# Fitting a nanobody to an acidic, aromatic face of a sulfurtransferase

The site on this sulfurtransferase from Pseudomonadota posed a double chemical problem. Its helices carried many carboxylates, which are costly to bury without polar partners, and among them lay aromatic rings and a proline, which suit nonpolar packing. A binder had to accommodate both, along with two target arginines.

Target sequence: MVPGRGRGVETVSDESSQLYVAGEPISLDAEGFLVDREHWFPEVAEALADRDGVQLGEDHWWLIEFVRDHHARYGNPPLMRVVVAEYRKRRPDSRGSRDLYRLFPDGPVREACRYGGLPKPDWCI

Starting nanobody: EVQLQESGGGLVQAGGSLRLSCAASGRISRFLYMGWFRQAPGKEREFVAEIGVLAGDTYYADSVKGRFTISRDNAKNTVYLQMNSLKPEDTAVYYCAAARWTPGEYDYWGQGTQVTVSS

Predicted structure:
Amino acid sequence: MVPGRGRGVETVSDESSQLYVAGEPISLDAEGFLVDREHWFPEVAEALADRDGVQLGEDHWWLIEFVRDHHARYGNPPLMRVVVAEYRKRRPDSRGSRDLYRLFPDGPVREACRYGGLPKPDWCI
Amino acid sequence: EVQLQESGGGLVQAGGSLRLSCAASGRISRFLYMGWFRQAPGKEREFVAEIGVLAGDTYYADSVKGRFTISRDNAKNTVYLQMNSLKPEDTAVYYCAAARWTPGEYDYWGQGTQVTVSS
Repeated sequence: MVPGRGRGVETVSDESSQLYVAGEPISLDAEGFLVDREHWFPEVAEALADRDGVQLGEDHWWLIEFVRDHHARYGNPPLMRVVVAEYRKRRPDSRGSRDLYRLFPDGPVREACRYGGLPKPDWCI
Repeated sequence: EVQLQESGGGLVQAGGSLRLSCAASGRISRFLYMGWFRQAPGKEREFVAEIGVLAGDTYYADSVKGRFTISRDNAKNTVYLQMNSLKPEDTAVYYCAAARWTPGEYDYWGQGTQVTVSS
């Protein structure tokens, strides 16, 4: 319920911030994760990626959707080796984790969870 | 308010083809998944096809694999169902559905379009 401020986002590295997406206030923690996961919708992912200079393509969306589905089913993020195995089914000539880190330099599972409105993975600081 | 509008239904002879369209409109029209369901008289609604609108992956019911193709045009916020080699058992009202969060959890539904396949 906290209203937004300024021109959509006011961000300080060690404070919570607001992001406005399609007129909806989205609260973020200091690391850029959603505080309230039920406020997520696809444009939120695009807005977060835009702040990072990342253009979300089909492979980005695949992983974002994969981690969201995994979380809905099991309550946790998938292991990286599971992600790599599933990604190779989609892209058989993939170089595995290297291609995933090219898509998400700060960590494929971590960033897919962040863009997907999910909690930060426990094993990913 | 989100609205899904189906079109392209009609009467066709067995072996023929139809192409259904589903245009999404409204204030927030971006979805993760869109799909087609169908319901014949006296039967439960059944899954036909689904596409990850953003990721591009597709899934089909076994009964339509190889005959139906789901596709998308993101610039038009529209998904299509190309239905080839139609059979009388494909006769049904076809519904478009959309999900913002999770596949299989469709939040929005169209009003439906009738497809009738004559033998």

All structures and binding outcomes here were predictions, with no experimental measurements behind them. Numbering ran sequentially along each chain, not by an antibody scheme.

Initially, the binder's CDR1 lay against target W40, P42 and E65, CDR2 against W61, W62 and R90, and CDR3 against W40, F41 and R68. Each mutant was made from, and compared with, the best design so far, called the parent sequence.

## Mutant 1: W to Y at position 101, P to G at position 103

In CDR3, W101 had rested on target W40 and F41, with a backbone hydrogen bond to R68, while P103 had no stable partner. Under these changes, predicted affinity went down. No reliable pose emerged, so contacts could not explain the loss, and neither change could be singled out.

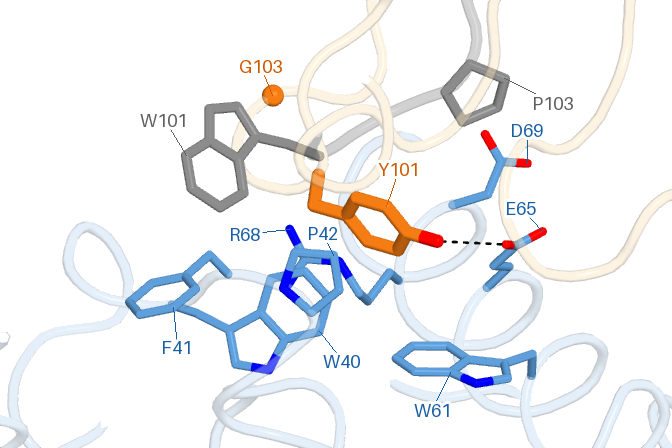
W to Y at position 101 and P to G at position 103 near target W40, F41 and R68, with old side chains gray, new ones orange and target residues blue. Only one of the repeated predictions is pictured each time, with dashes for its possible hydrogen bonds; only those that persist from model to model count as bonds in the text.

## Mutant 2: L to R at position 54, W to R at position 101

L54 in CDR2 had touched target W61, and binder W101 had covered target W40 and F41. With both replaced, the parent sequence was far outperformed in predicted binding, and this mutant succeeded it.

R54 lay along target P42 and W61 and formed a salt bridge with E46. R101 kept the contacts with target W40 and R68 and added a hydrogen bond to the W40 backbone. Binder R30 and R100 lost their bridges to target E46 and E43, respectively. Arginine's nonpolar stem and charged tip plausibly suited this mixed surface, though neither change was isolated.

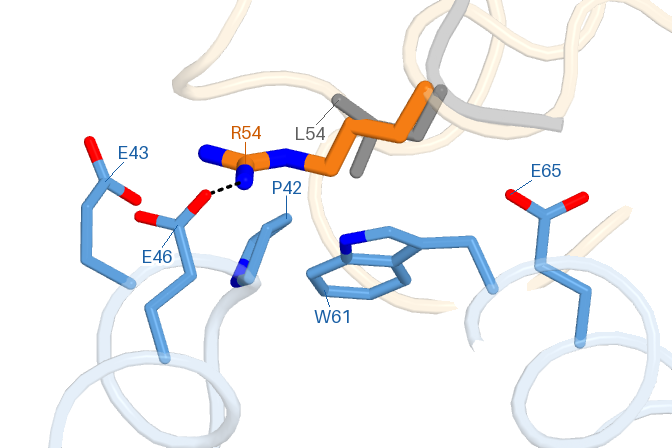
L to R at position 54, with target P42, E46 and W61.

## Mutant 3: R to H at position 54

R54 had spanned target P42, W61 and E46. The computed verdict on histidine was neutral, and arginine stayed. H54 kept the packing without the E46 salt bridge, suggesting that this charge pair was dispensable.

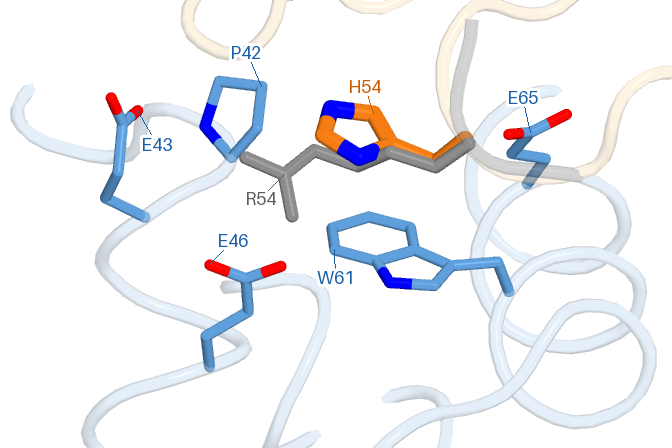
R to H at position 54, with target P42, E46 and W61.

## Mutant 4: S to H at position 29, R to I at position 100

S29 in CDR1 had grazed target P42 and E43, and R100 in CDR3 had leaned on target F41. Carrying both changes, the binder was essentially unchanged in predicted binding, and neither was kept. H29 settled against target E43, while I100 preserved the F41 contact, which apparently needed no charge.

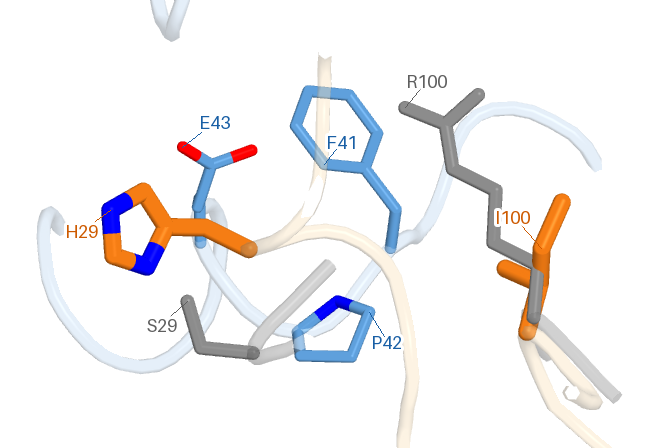
S to H at position 29 and R to I at position 100, with target F41, P42 and E43.

## Mutant 5: F to Y at position 31, L to F at position 32

In CDR1, F31 had only brushed target P42, whereas L32 had nestled among target W40, P42, W61 and E65. The predicted result was a large loss, with no dependable pose. Crowding at position 32 was one possibility, but the two changes could not be separated.

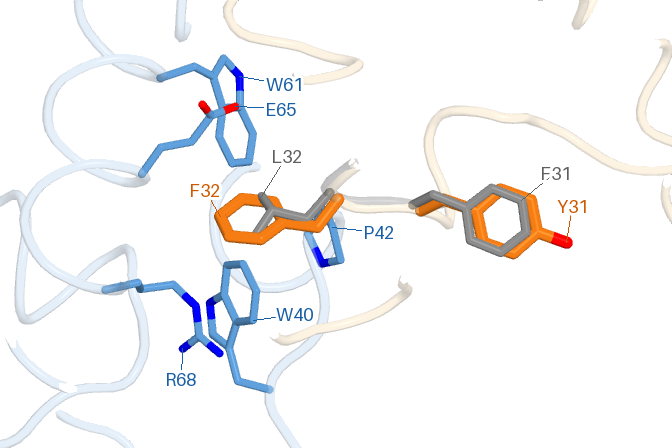
F to Y at position 31 and L to F at position 32, with target W40, P42 and W61.

## Mutant 6: L to S at position 32

L32 had filled the space between target W40, P42, W61 and E65. Under the change to serine, modelled affinity fell sharply. S32 scarcely reached target E65, and binder R54 switched its bridge from target E46 to E65. Binder D57 lost its bridge to target R90, and binder R100 left target F41. Leucine's nonpolar bulk probably helped seat the wider interface.

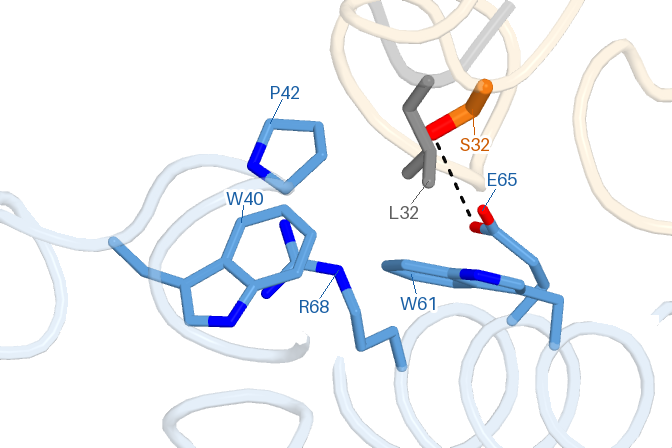
L to S at position 32, with target W40, P42, W61 and E65.

## Mutant 7: L to Y at position 32

Tyrosine next replaced the same leucine beside target W40 and W61. The parent sequence remained by far the better predicted binder. The mutant could not be placed with confidence, so a poor fit of the larger ring remained conjecture.

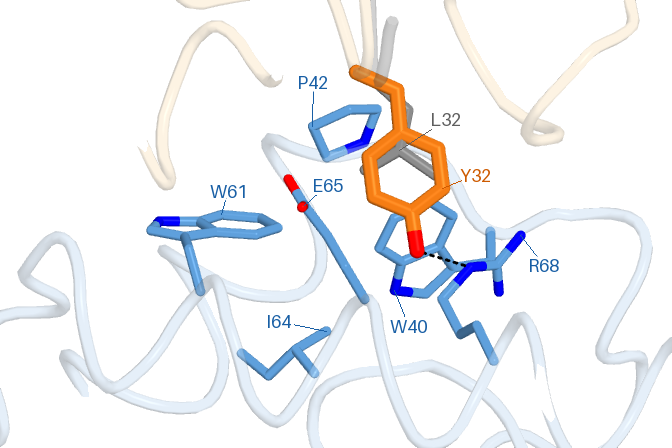
L to Y at position 32, with target W40, W61 and E65.

## Mutant 8: G to S at position 52

G52 in CDR2 had made only glancing contact with target E65. The computed verdict was a gain, and this mutant became the parent sequence. S52 hydrogen-bonded to E65, while binder R101 traded its packing against target W40 for packing and a salt bridge with E38. The small hydroxyl likely gave the carboxylate a partner without crowding it.

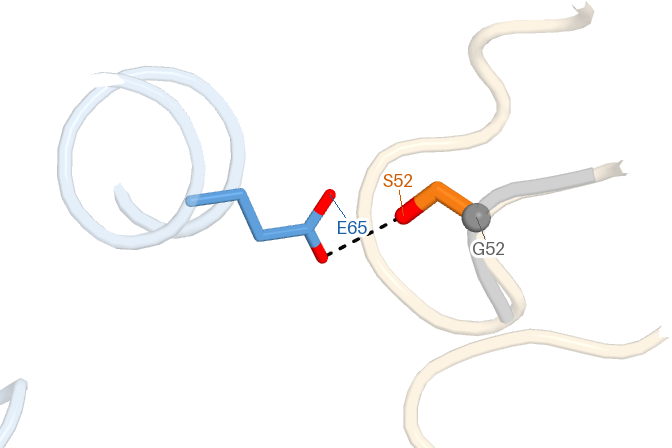
G to S at position 52, with target E65.

## Mutant 9: S to N at position 52

S52 had offered its hydroxyl to target E65. Carrying asparagine, the binder was severely impaired in predicted binding. N52 still bonded to E65, and only the packing of binder R101 against target E38 disappeared. These contacts hardly explained so large a loss, though the amide may have been too bulky.

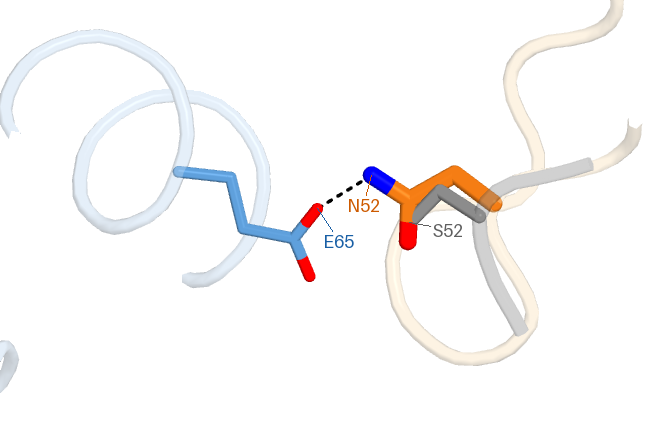
S to N at position 52, with target E65.

## Mutant 10: L to Y at position 32, alongside S52

In the current parent sequence, L32 still touched target W40, P42, W61 and E65. The computed binding call for tyrosine was a loss. Y32 hydrogen-bonded to target R68 but gave up P42 and W61. Binder Y33 also lost its packing with target E65, and binder R101 left target E38. The new bond apparently could not repay the lost packing.

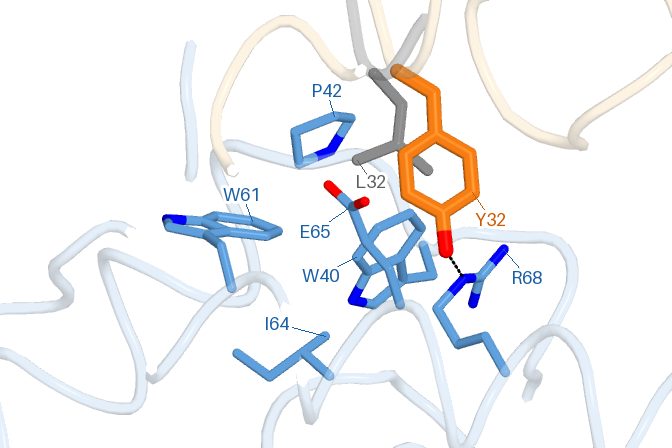
L to Y at position 32, with target W40, P42, W61 and R68.

## Mutant 11: A to Y at position 55

A55 in CDR2 had sat against target W61 and W62, its backbone hydrogen-bonded to R90. Under this change, expected affinity dropped steeply. Y55 kept those contacts and also reached target E58 and E65, but binder L32, Y33 and R101 lost packing with target W61, E65 and E38, respectively. The ring probably wedged the surfaces apart.

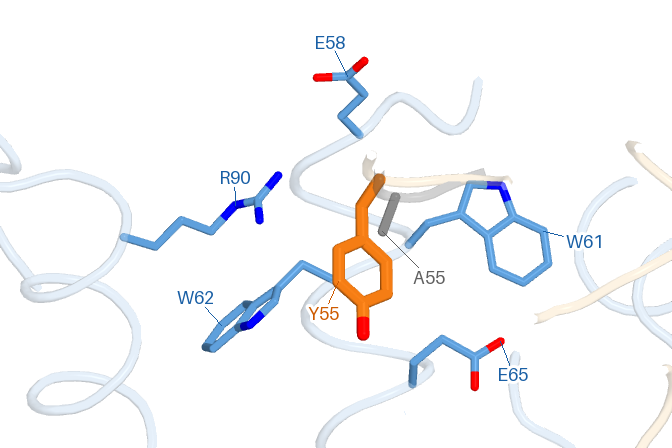
A to Y at position 55, with target E58, W61, W62 and R90.

## Mutant 12: D to W at position 57

D57 in CDR2 had formed a salt bridge with target R90. Against the tryptophan mutant, the parent sequence was the better predicted binder. W57 hydrogen-bonded to target E65 instead, and binder R101 regained packing with target W40. Losing the polar link to R90 was the likely cost.

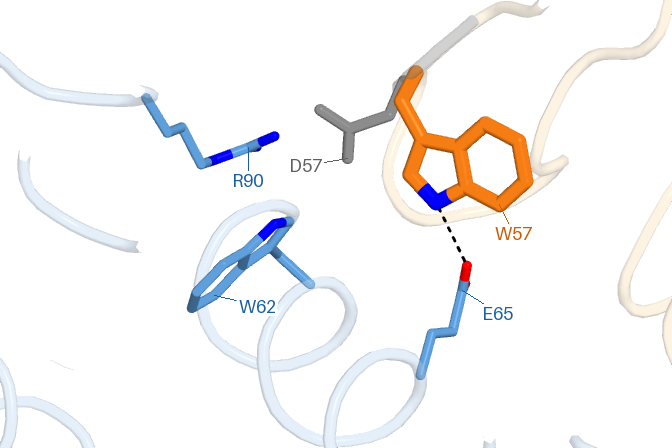
D to W at position 57, with target W62, E65 and R90.

## Mutant 13: L to R at position 32, Y to M at position 33

L32 had occupied the patch around target W40 and W61, and its neighbor Y33 had lain against target E65. The computed verdict was neutral, so the parent sequence stayed.

The pose shifted: R32 formed salt bridges with target E65 and D69, and M33 had no lasting contact. Binder R54 moved its bridge from target E46 to E65, and CDR3 lost packing with target F41 and E38. New charge pairs seemingly offset the lost contacts.

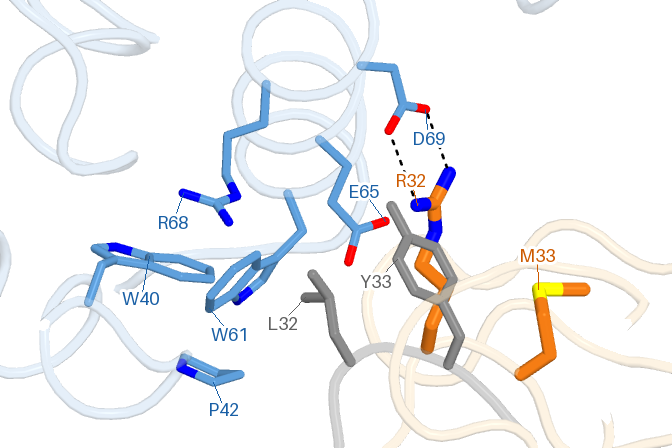
L to R at position 32 and Y to M at position 33, with target W40, E65 and D69.

## Mutant 14: A to L at position 55

The methyl group of A55 had faced target W61 and W62. Carrying leucine, the binder was greatly impaired in modelled binding. L55 added contacts with target E58 and E65 but lost the backbone bond to R90, and binder L32 and Y33 again lost packing. As with tyrosine, extra bulk appeared to unseat the neighboring loop.

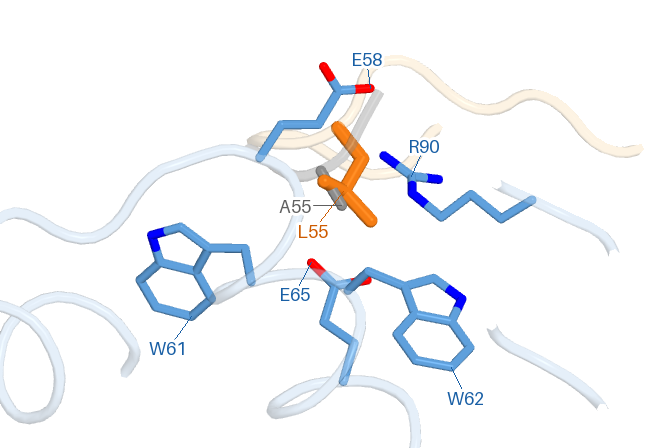
A to L at position 55, with target W61, W62 and R90.

## Mutant 15: D to Q at position 57

D57 had paired its charge with target R90. The predicted binding call for glutamine was no real change, and aspartate was retained. Q57 hydrogen-bonded to R90 and touched target W62, suggesting that a neutral partner sufficed. Binder R101 lost its contacts with target E38 at no evident net cost.

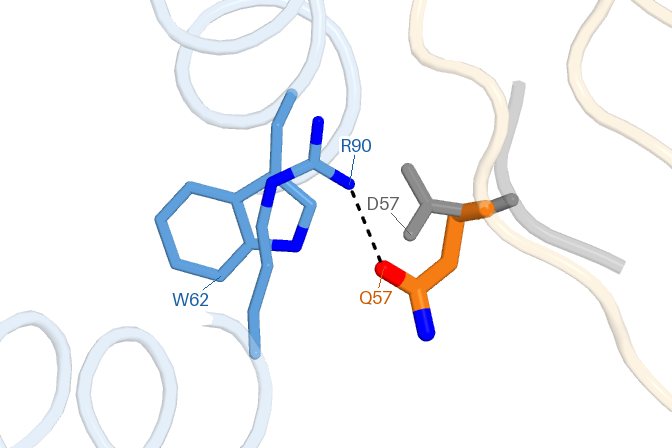
D to Q at position 57, with target W62 and R90.

## Mutant 16: P to R at position 103

P103 in CDR3 had made no persistent contact with the target. Under the change to arginine, predicted affinity rose greatly, and this mutant became the parent sequence. R103 formed a salt bridge with target D69, and binder Y33 gained a hydrogen bond to target E65. The benefit likely came from engaging another carboxylate while preserving the central packing, though removing proline may also have freed the loop.

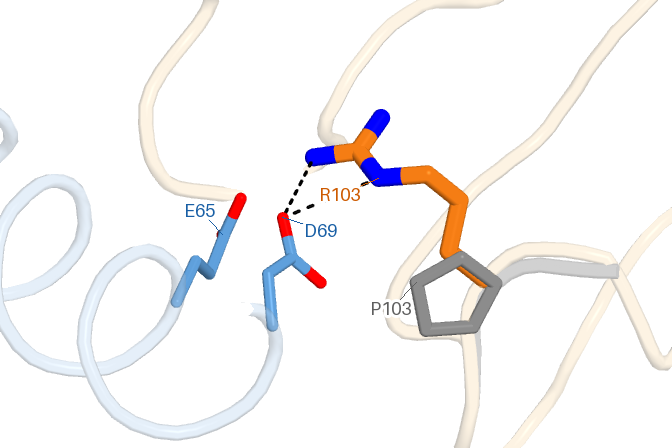
P to R at position 103, with target E65 and D69.

## Mutant 17: L to F at position 32, D to E at position 57

L32 had contacted target W40, P42, W61 and E65, and binder D57 had bridged to target R90. Against this pair of changes, the parent sequence was much the better predicted binder. F32 kept leucine's partners and added target R68, while E57 kept the bridge and added target W62. The contacts did not explain the loss. Earlier mutants cast suspicion on the ring at position 32 without proving it responsible.

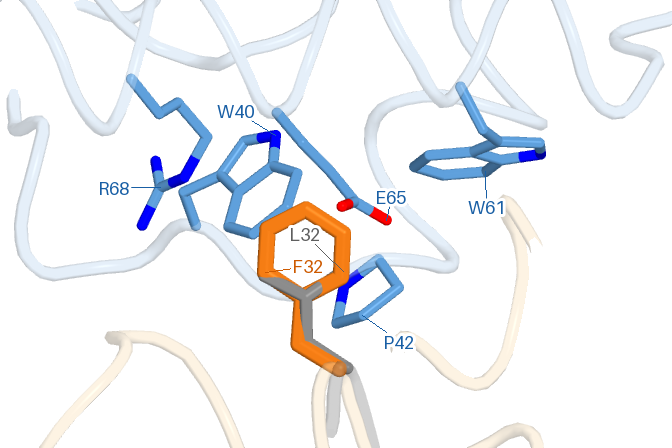
L to F at position 32, with target W40, W61 and R68.

## The final design

The best design was mutant 16, predicted to bind far better than the start, with a confidently modelled interface. It carried G to S at position 52, L to R at position 54, W to R at position 101 and P to R at position 103.

Final sequence: EVQLQESGGGLVQAGGSLRLSCAASGRISRFLYMGWFRQAPGKEREFVAEISVRAGDTYYADSVKGRFTISRDNAKNTVYLQMNSLKPEDTAVYYCAAARRTRGEYDYWGQGTQVTVSS

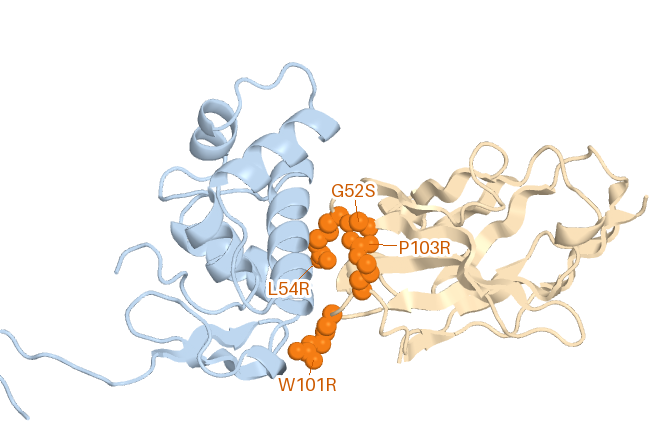
The final complex, with the target pale blue, the binder pale orange and side chains that differ from the start as orange spheres.

## What the predictions favored

At the center, the predictions favored a close fit: binder L32 among target W40, P42 and W61, and a small A55 against target W61 and W62. Serine or aromatic rings at binder position 32, and bulk at 55, were best avoided even when they added contacts. Arginine at 32 broke even, but in a shifted pose and alongside methionine at 33.

Around this center, they favored polar partners for the target's charges. Binder S52 and Y33 served target E65, with asparagine a poor substitute at 52. Binder R103 paired with target D69, and framework R72 with target E58. At binder position 57, aspartate or glutamine suited target R90, whereas tryptophan did not.

Arginines at binder positions 54 and 101 were favored as a pair, although histidine served about as well at 54, where packing against target P42 and W61 seemed to matter more than charge.